Our target is a DUF4440 domain-containing protein from Deinococcus, or possibly one domain of it: MPDLDALLALDDRWNAAYHHGDPTALEGVLAADWLGFLPDGRSISRADLITHFPVDPAPTLMIERHAARIHGDTAVTRLTLYEGPNRIQSVLRVYAHADGHWQAISAQVVP

Our starting binder is an antibody Fv: VH: QVQLVQSGAEVKKPGASVKVSCKAFGYNFFLFKIHWVRQAPGQGLEWVGWIRIYDGDTNYAQKFQGRVTMTRDTSISTAYMELSRLRSDDTAVYYCARGHVVQSQLDIWGQGTMVTVSS VL: DIQMTQSPSSVSASVGDRVTIACRASESVDNHVNWYQQRPGKAPQLLIYAADNLYSGVPSRFSGSGSGTDFTLTINSLQPEDFATYYCQQYYNYPFTFGGGTKLEIK

Predicted structure:
Amino acid sequence: MPDLDALLALDDRWNAAYHHGDPTALEGVLAADWLGFLPDGRSISRADLITHFPVDPAPTLMIERHAARIHGDTAVTRLTLYEGPNRIQSVLRVYAHADGHWQAISAQVVP
Amino acid sequence: QVQLVQSGAEVKKPGASVKVSCKAFGYNFFLFKIHWVRQAPGQGLEWVGWIRIYDGDTNYAQKFQGRVTMTRDTSISTAYMELSRLRSDDTAVYYCARGHVVQSQLDIWGQGTMVTVSS
Amino acid sequence: DIQMTQSPSSVSASVGDRVTIACRASESVDNHVNWYQQRPGKAPQLLIYAADNLYSGVPSRFSGSGSGTDFTLTINSLQPEDFATYYCQQYYNYPFTFGGGTKLEIK
Repeated sequence: MPDLDALLALDDRWNAAYHHGDPTALEGVLAADWLGFLPDGRSISRADLITHFPVDPAPTLMIERHAARIHGDTAVTRLTLYEGPNRIQSVLRVYAHADGHWQAISAQVVP
Repeated sequence: QVQLVQSGAEVKKPGASVKVSCKAFGYNFFLFKIHWVRQAPGQGLEWVGWIRIYDGDTNYAQKFQGRVTMTRDTSISTAYMELSRLRSDDTAVYYCARGHVVQSQLDIWGQGTMVTVSS
Repeated sequence: DIQMTQSPSSVSASVGDRVTIACRASESVDNHVNWYQQRPGKAPQLLIYAADNLYSGVPSRFSGSGSGTDFTLTINSLQPEDFATYYCQQYYNYPFTFGGGTKLEIK
């Protein structure tokens, strides 16, 4: 049974990986076949995301979740990353629920 | 292994333009910005701006707005900075440096490119 | 633009000394300050980010502190390889700006 609290907890684990500089936390968030997309249409693999994930804590990074939507066994969240007063990235994250838990299956970096 | 390699020194006359290149090696170029920072002889560091590689968006210091253009060619993992209407006080070493798209620290720097503007 | 004022502009010290370098912002930058080391003839290298976080691979004799407008870089037990110029840099708002630098010379 997919629920909102479980989804948000997983989305928050992804955010905490930024704050702690902890790419190993992403290994439990991302599905094995996770694939992300950049604004120019290029894809980034799960391995690319983890290998290039910031390993230094980002205590000045603010992450704001604007929306979370569940439809059946799929969900999306929409977030914006800020540094001080400046927007640095917006992202749509895509999740699937299977075998009693959520996993991230994709993301789109939004211009 | 991870490095930024810049083009060689340039000598220009006032009024000319210069285009400096910065080639990236050993990392996923699309996940980073390239910043440009200059240093006049015997002086401190001055931020010129950045280009975000995945969409080409830029942010320039107001002082350079209208004279600087930053571009990239993703097929060869190279960023460029072009500075036009050069004057003698543009004489400096120009560095490229990378920062992750969600960070602001500059962790890897190129070797620098000396641009000399003299009549 | 946010001005970053470093002091002193230069300092002479001996190997083993403790050195403190100050940086003041013209307005609050929260903790959005980086510190860089530049050895003669070389590109700058990151030392400290977000005021007090030691960058990976930087010796523990380096430390940073401060928030708001007043920041410091401290080098405990100065080593010969620490002979360099040090720059603070704010990244709170555009344009990013550097301090004027502090040249550390060994007696």

Everything here about structure and binding comes from computation, with nothing measured at the bench. Antibody residues carry HC for the heavy chain or LC for the light chain, and residues with neither label belong to the target. Numbering runs sequentially along each chain.

Let's walk across the site. CDR-H1 lies against helical D48 and H52 and the strand residues L38, R42 and I44. CDR-H2 reaches P39, I88 and V109, while CDR-H3 meets Y18, P54 and L81. The light chain covers two stretches made mostly of loop, D56 to T60 and E83 to N86. We compare each variant with the best design so far, which we call the reference.

We begin with Y to F at HC position 27, where the tyrosine only grazes H52. Predicted affinity is about the same, and the reference stays. Phenylalanine grazes H52 too, so the hydroxyl appears to contribute little.

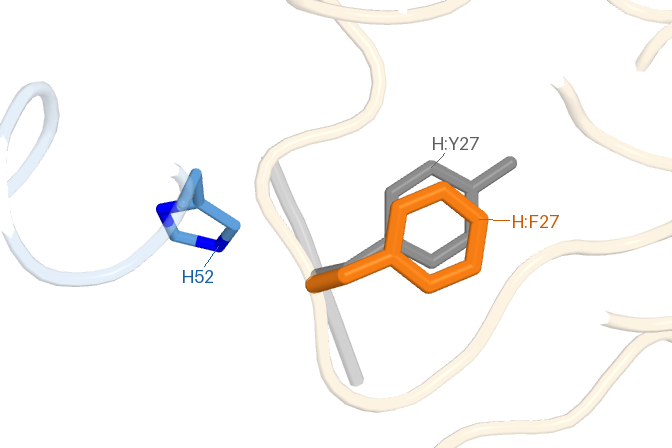
Y to F at HC position 27 is shown beside target H52, with the old side chain gray, the new one orange and the target blue. Each close-up shows one of several predicted models, with close polar atoms joined by dashes; the text goes by what most predictions agree on, which may be fewer bonds.

Next come N to H at HC position 28 and R to W at HC position 52. The asparagine hydrogen-bonds to D48, rests on H52 and bonds to it through the backbone; the arginine bonds to the backbone of I88. Predicted affinity decreases sharply, and we keep neither change. The variant cannot be placed reliably on the target, so we have no contacts to explain the loss or divide the blame.

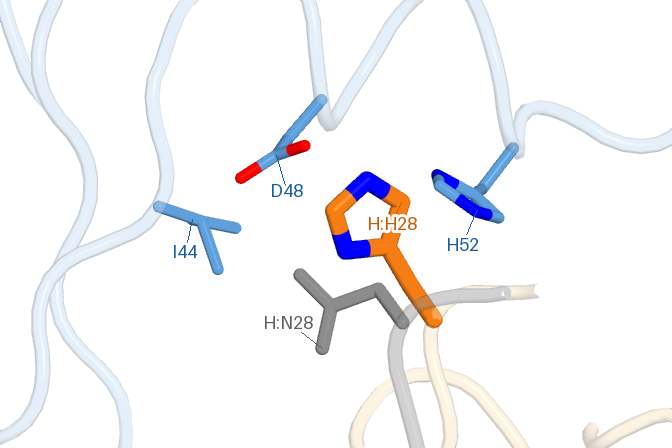
N to H at HC position 28 is laid onto the earlier design's pose, near target I44, D48 and H52.

Now take that same asparagine, with its contacts to D48 and H52, and change N to L at HC position 28 alone. This is predicted to strengthen binding, and it becomes the reference. Leucine trades the D48 hydrogen bond for packing and keeps both kinds of contact with H52. Elsewhere, HC F30 reaches I44 and HC Y54 bonds to Q89. In this background, covering the helix may be worth more than a polar bond that competes with water.

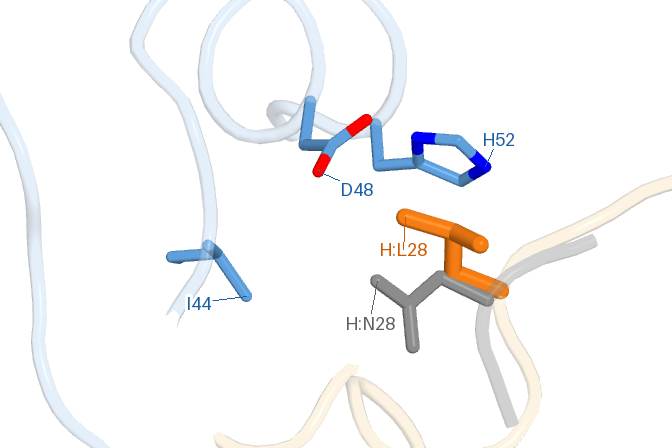
N to L at HC position 28 appears with target I44, D48 and H52.

We then pair Y to L at HC position 54 with V to L at HC position 102. The tyrosine lies on L38, P39 and V109 and bonds to Q89; the valine sits against Y18 and L81. The pair comes out far behind in the prediction and is dropped. HC L54 still finds packing but loses L38 and the Q89 bond. HC L102 adds contacts with P54, A58 and I88, yet hydrogen bonds from other residues to I88, E83 and T60 disappear. Either change could be shifting how the antibody sits.

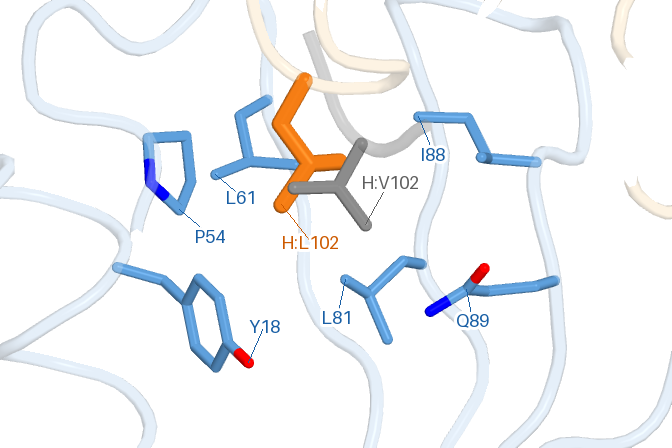
V to L at HC position 102 is drawn among target Y18, P54, L81 and I88.

Consider F to L at HC position 30 with Y to R at LC position 55. The phenylalanine touches L38, R42 and I44, and the tyrosine leans on D56. Predicted affinity increases, so both changes enter the reference. Leucine keeps L38 and R42, and framework HC T74 now meets R42 as well. The arginine hardly reaches D56, though its charge could suit that acidic neighbor. An easier fit around R42 is also plausible, but we cannot separate the two effects.

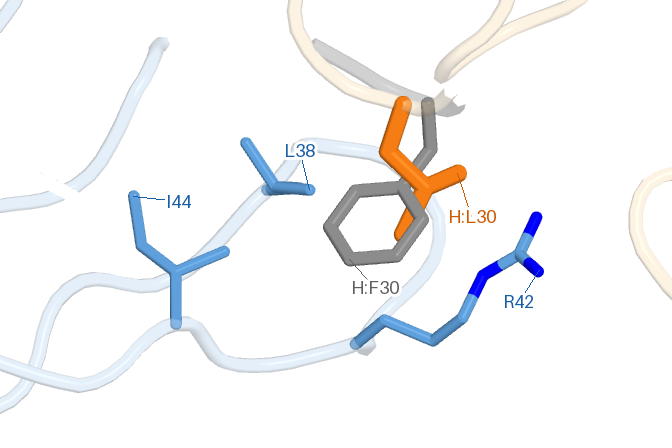
F to L at HC position 30 is shown against target L38, R42 and I44.

Back at the helix, we try L to V at HC position 28, where leucine covers D48 and H52. This is predicted to weaken binding, so leucine stays. Valine has the same partners and the same backbone bond, which leaves the loss unexplained by contacts. Perhaps its shorter, beta-branched side chain fits less snugly.

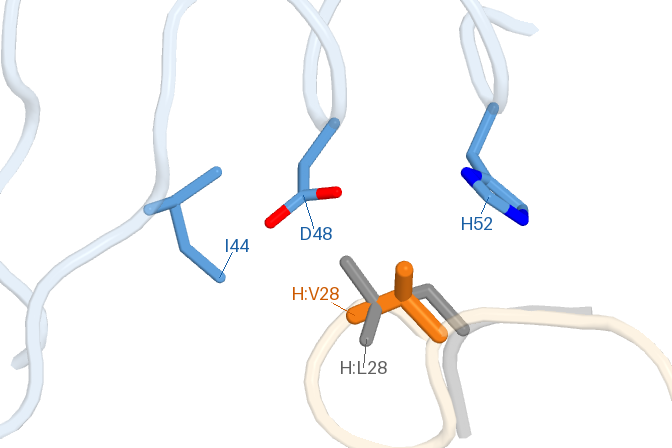
L to V at HC position 28 sits beside target I44, D48 and H52.

The next variant has Y to G at HC position 54 and Y to K at LC position 92. The first tyrosine engages L38, P39, Q89 and V109; the second lies over G84 and P85. We see a large decrease in predicted affinity, and the reference holds. Glycine merely brushes P39 and D40, and lysine scarcely meets P85. Losing broad aromatic surfaces on both chains is the likely cost, in unknown shares.

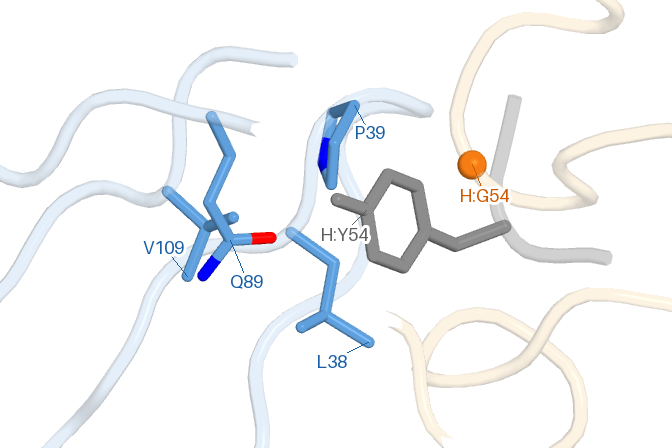
Y to G at HC position 54 is drawn with target L38, P39, Q89 and V109.

Now we combine R to Y at LC position 55 with Y to G at LC position 91. The arginine skims D56, while the tyrosine presses on T60 and E83 and hydrogen-bonds to T60. Together they are predicted to diminish binding greatly, and neither is kept. LC Y55 finds no lasting contact, LC G91 hardly reaches E83, and LC A50 loses P59. The gap left by the ring at LC position 91 is the likelier cause, although that change is not tested alone.

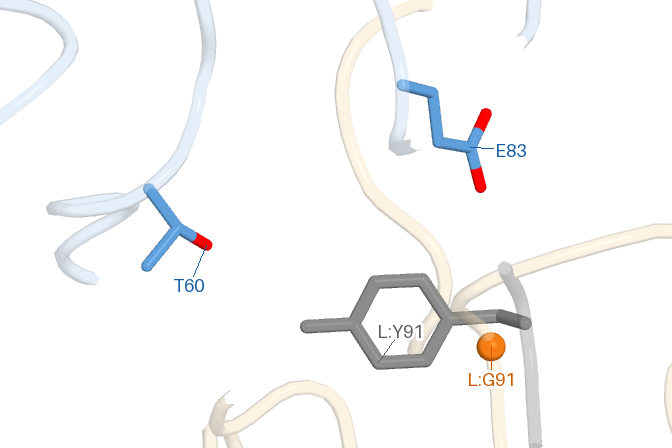
Y to G at LC position 91 appears next to target T60 and E83.

One residue along, we change Y to D at LC position 92, the ring over G84 and P85. The variant comes out behind in the prediction, and we keep tyrosine. Aspartate makes a backbone hydrogen bond to N86 but gives up the packing, and LC H32 loses its bonds to E83 and G84. This loop probably prefers a broad ring, and a negative charge near E83 may add to the penalty.

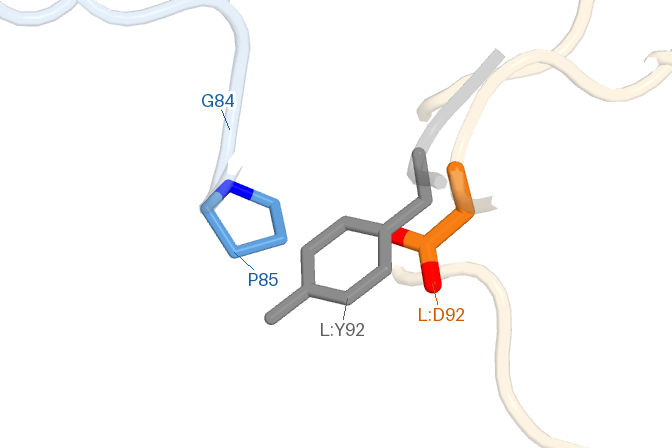
Y to D at LC position 92 is shown with target G84 and P85.

Next we have G to S at HC position 99 and N to Y at LC position 53. The glycine has no stable contact with the target, and the asparagine just brushes P59. The pair is predicted to boost binding and becomes the reference. Serine also stays clear of the target, while tyrosine settles on P57 and P59, and HC V102 picks up L61. Aromatic rings pack well against proline, which offers a likely explanation, though serine could help by shaping CDR-H3.

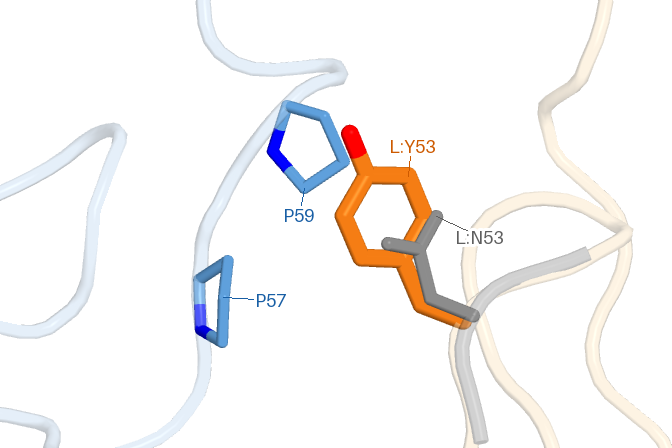
N to Y at LC position 53 is drawn beside target P57 and P59.

What about H to L at LC position 32? The histidine touches T60, E83 and G84, with hydrogen bonds to E83 and the G84 backbone. The prediction is roughly level, so the reference stands. Leucine keeps the packing on T60 and E83 without those bonds, and HC S104 now bonds to E83, which may compensate.

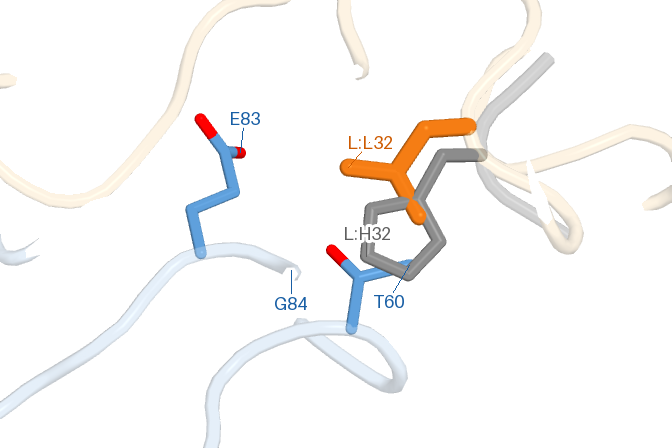
H to L at LC position 32 appears among target T60, E83 and G84.

We revisit that histidine and its partners with H to F at LC position 32, adding V to I at HC position 102, where valine touches Y18, L61 and L81. Predicted affinity hardly moves, and neither change is carried forward. Phenylalanine preserves the histidine's packing, HC S104 again bonds to E83, and isoleucine exchanges L61 for P54. These look like even trades, although opposing effects could be cancelling.

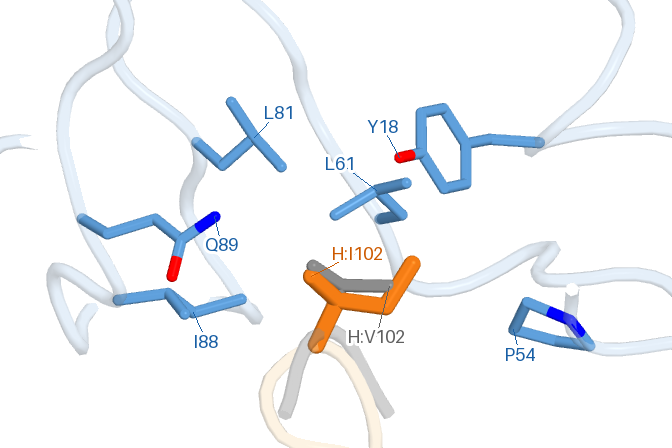
V to I at HC position 102 is shown among target Y18, P54, L61 and L81.

Further along CDR-H3 is Q to F at HC position 105, where glutamine lightly touches D56 and P57. The variant about ties in the prediction, and glutamine stays. The ring rests on D56, but HC Q103 loses its bond to the D56 backbone and HC V102 loses L61, perhaps offsetting any gain.

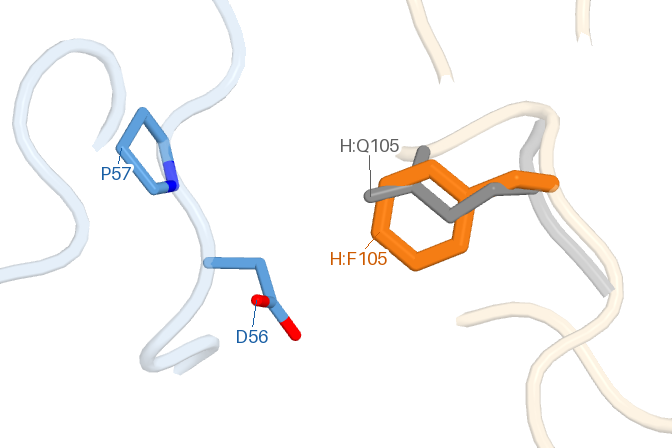
Q to F at HC position 105 sits near target D56 and P57.

Now take L to N at HC position 28 with Y to F at LC position 91. The leucine covers D48 and H52; the tyrosine lies against T60 and E83 and bonds to T60. Predicted binding is essentially unchanged, and we keep the reference. Asparagine restores the D48 bond, while HC L31 and HC F32 close in on H52, possibly making up for leucine. Phenylalanine retains the packing on T60 and E83, suggesting that the ring matters more than its hydroxyl.

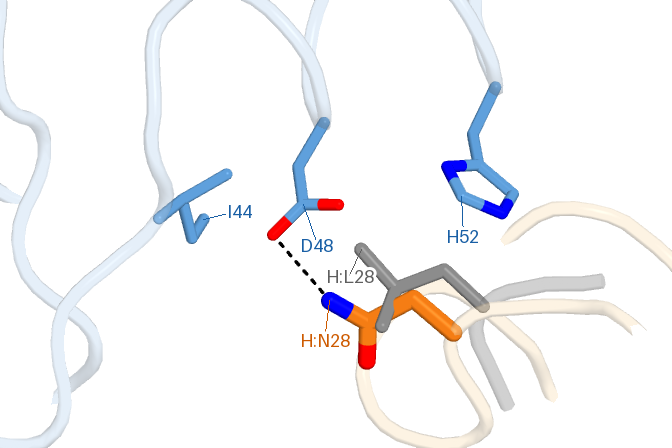
L to N at HC position 28 is drawn with target I44, D48 and H52.

We turn to Q to M at HC position 103, where glutamine rests on P54 and bonds to the D56 backbone. Predicted affinity holds about steady, so the change is not adopted. Methionine keeps P54 and adds A58, apparently replacing the hydrogen bond with packing of similar value.

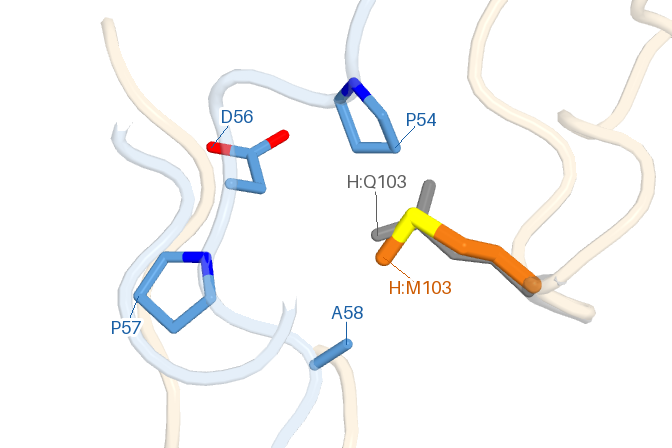
Q to M at HC position 103 appears with target P54, D56, P57 and A58.

Another variant joins L to N at HC position 28 with H to A at HC position 100. The leucine sits on D48 and H52, and the histidine on P54. It comes out about even in the prediction, leaving the reference in place. Asparagine holds only H52, and alanine has no persistent target contact. HC L31 and HC F32 again move onto H52, which may cushion those losses.

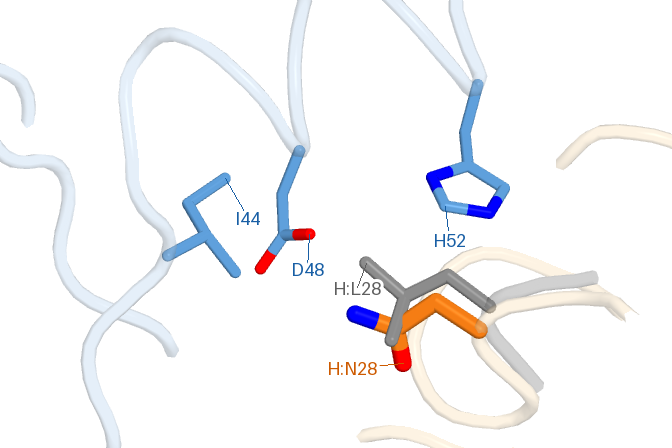
L to N at HC position 28 is shown beside target I44, D48 and H52.

The best design overall therefore carries HC L28, HC L30, HC S99, LC Y53 and LC R55, and it comes out far ahead of the start in the prediction. Its interface is modelled with confidence, although HC R72 sits close to the like-charged R42.

Here is its sequence: VH: QVQLVQSGAEVKKPGASVKVSCKAFGYLFLLFKIHWVRQAPGQGLEWVGWIRIYDGDTNYAQKFQGRVTMTRDTSISTAYMELSRLRSDDTAVYYCARSHVVQSQLDIWGQGTMVTVSS VL: DIQMTQSPSSVSASVGDRVTIACRASESVDNHVNWYQQRPGKAPQLLIYAADYLRSGVPSRFSGSGSGTDFTLTINSLQPEDFATYYCQQYYNYPFTFGGGTKLEIK

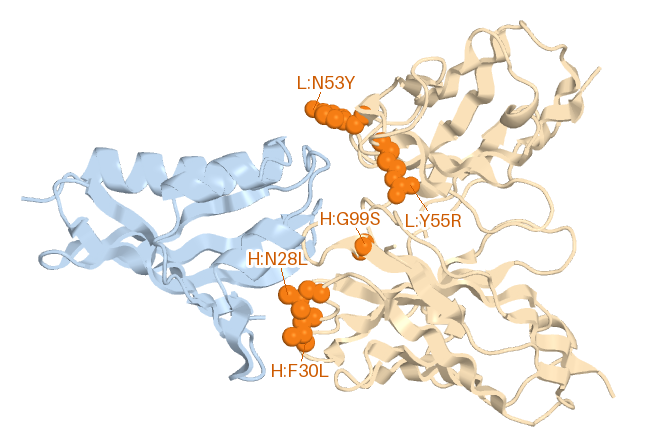
The whole final complex shows the target in pale blue and the binder in pale orange, with side chains that differ from the start as orange spheres.

So what does this target want? The predictions favor aromatic rings against its proline-bearing loops and their neighbors: HC Y54 at L38, P39 and V109, LC Y53 at P57 and P59, tyrosine or phenylalanine at LC position 91, and LC Y92 at G84 and P85. Only the case for LC Y92 rests on a single change; the others come from pairs. At the D48 and H52 helix, they favor HC L28 over valine, while its edge over asparagine may depend on the surrounding sequence. HC L30 and LC R55 are favored together.

The predictions allow valine or isoleucine at HC position 102, against Y18 and L81, and leave room at LC position 32 and HC position 103 for side chains that preserve the packing. They argue against replacing the rings at HC position 54 and LC positions 91 and 92 with small or charged residues. They also advise caution with HC R52, and with leucine at HC positions 54 and 102, where added local contacts come with lost bonds elsewhere.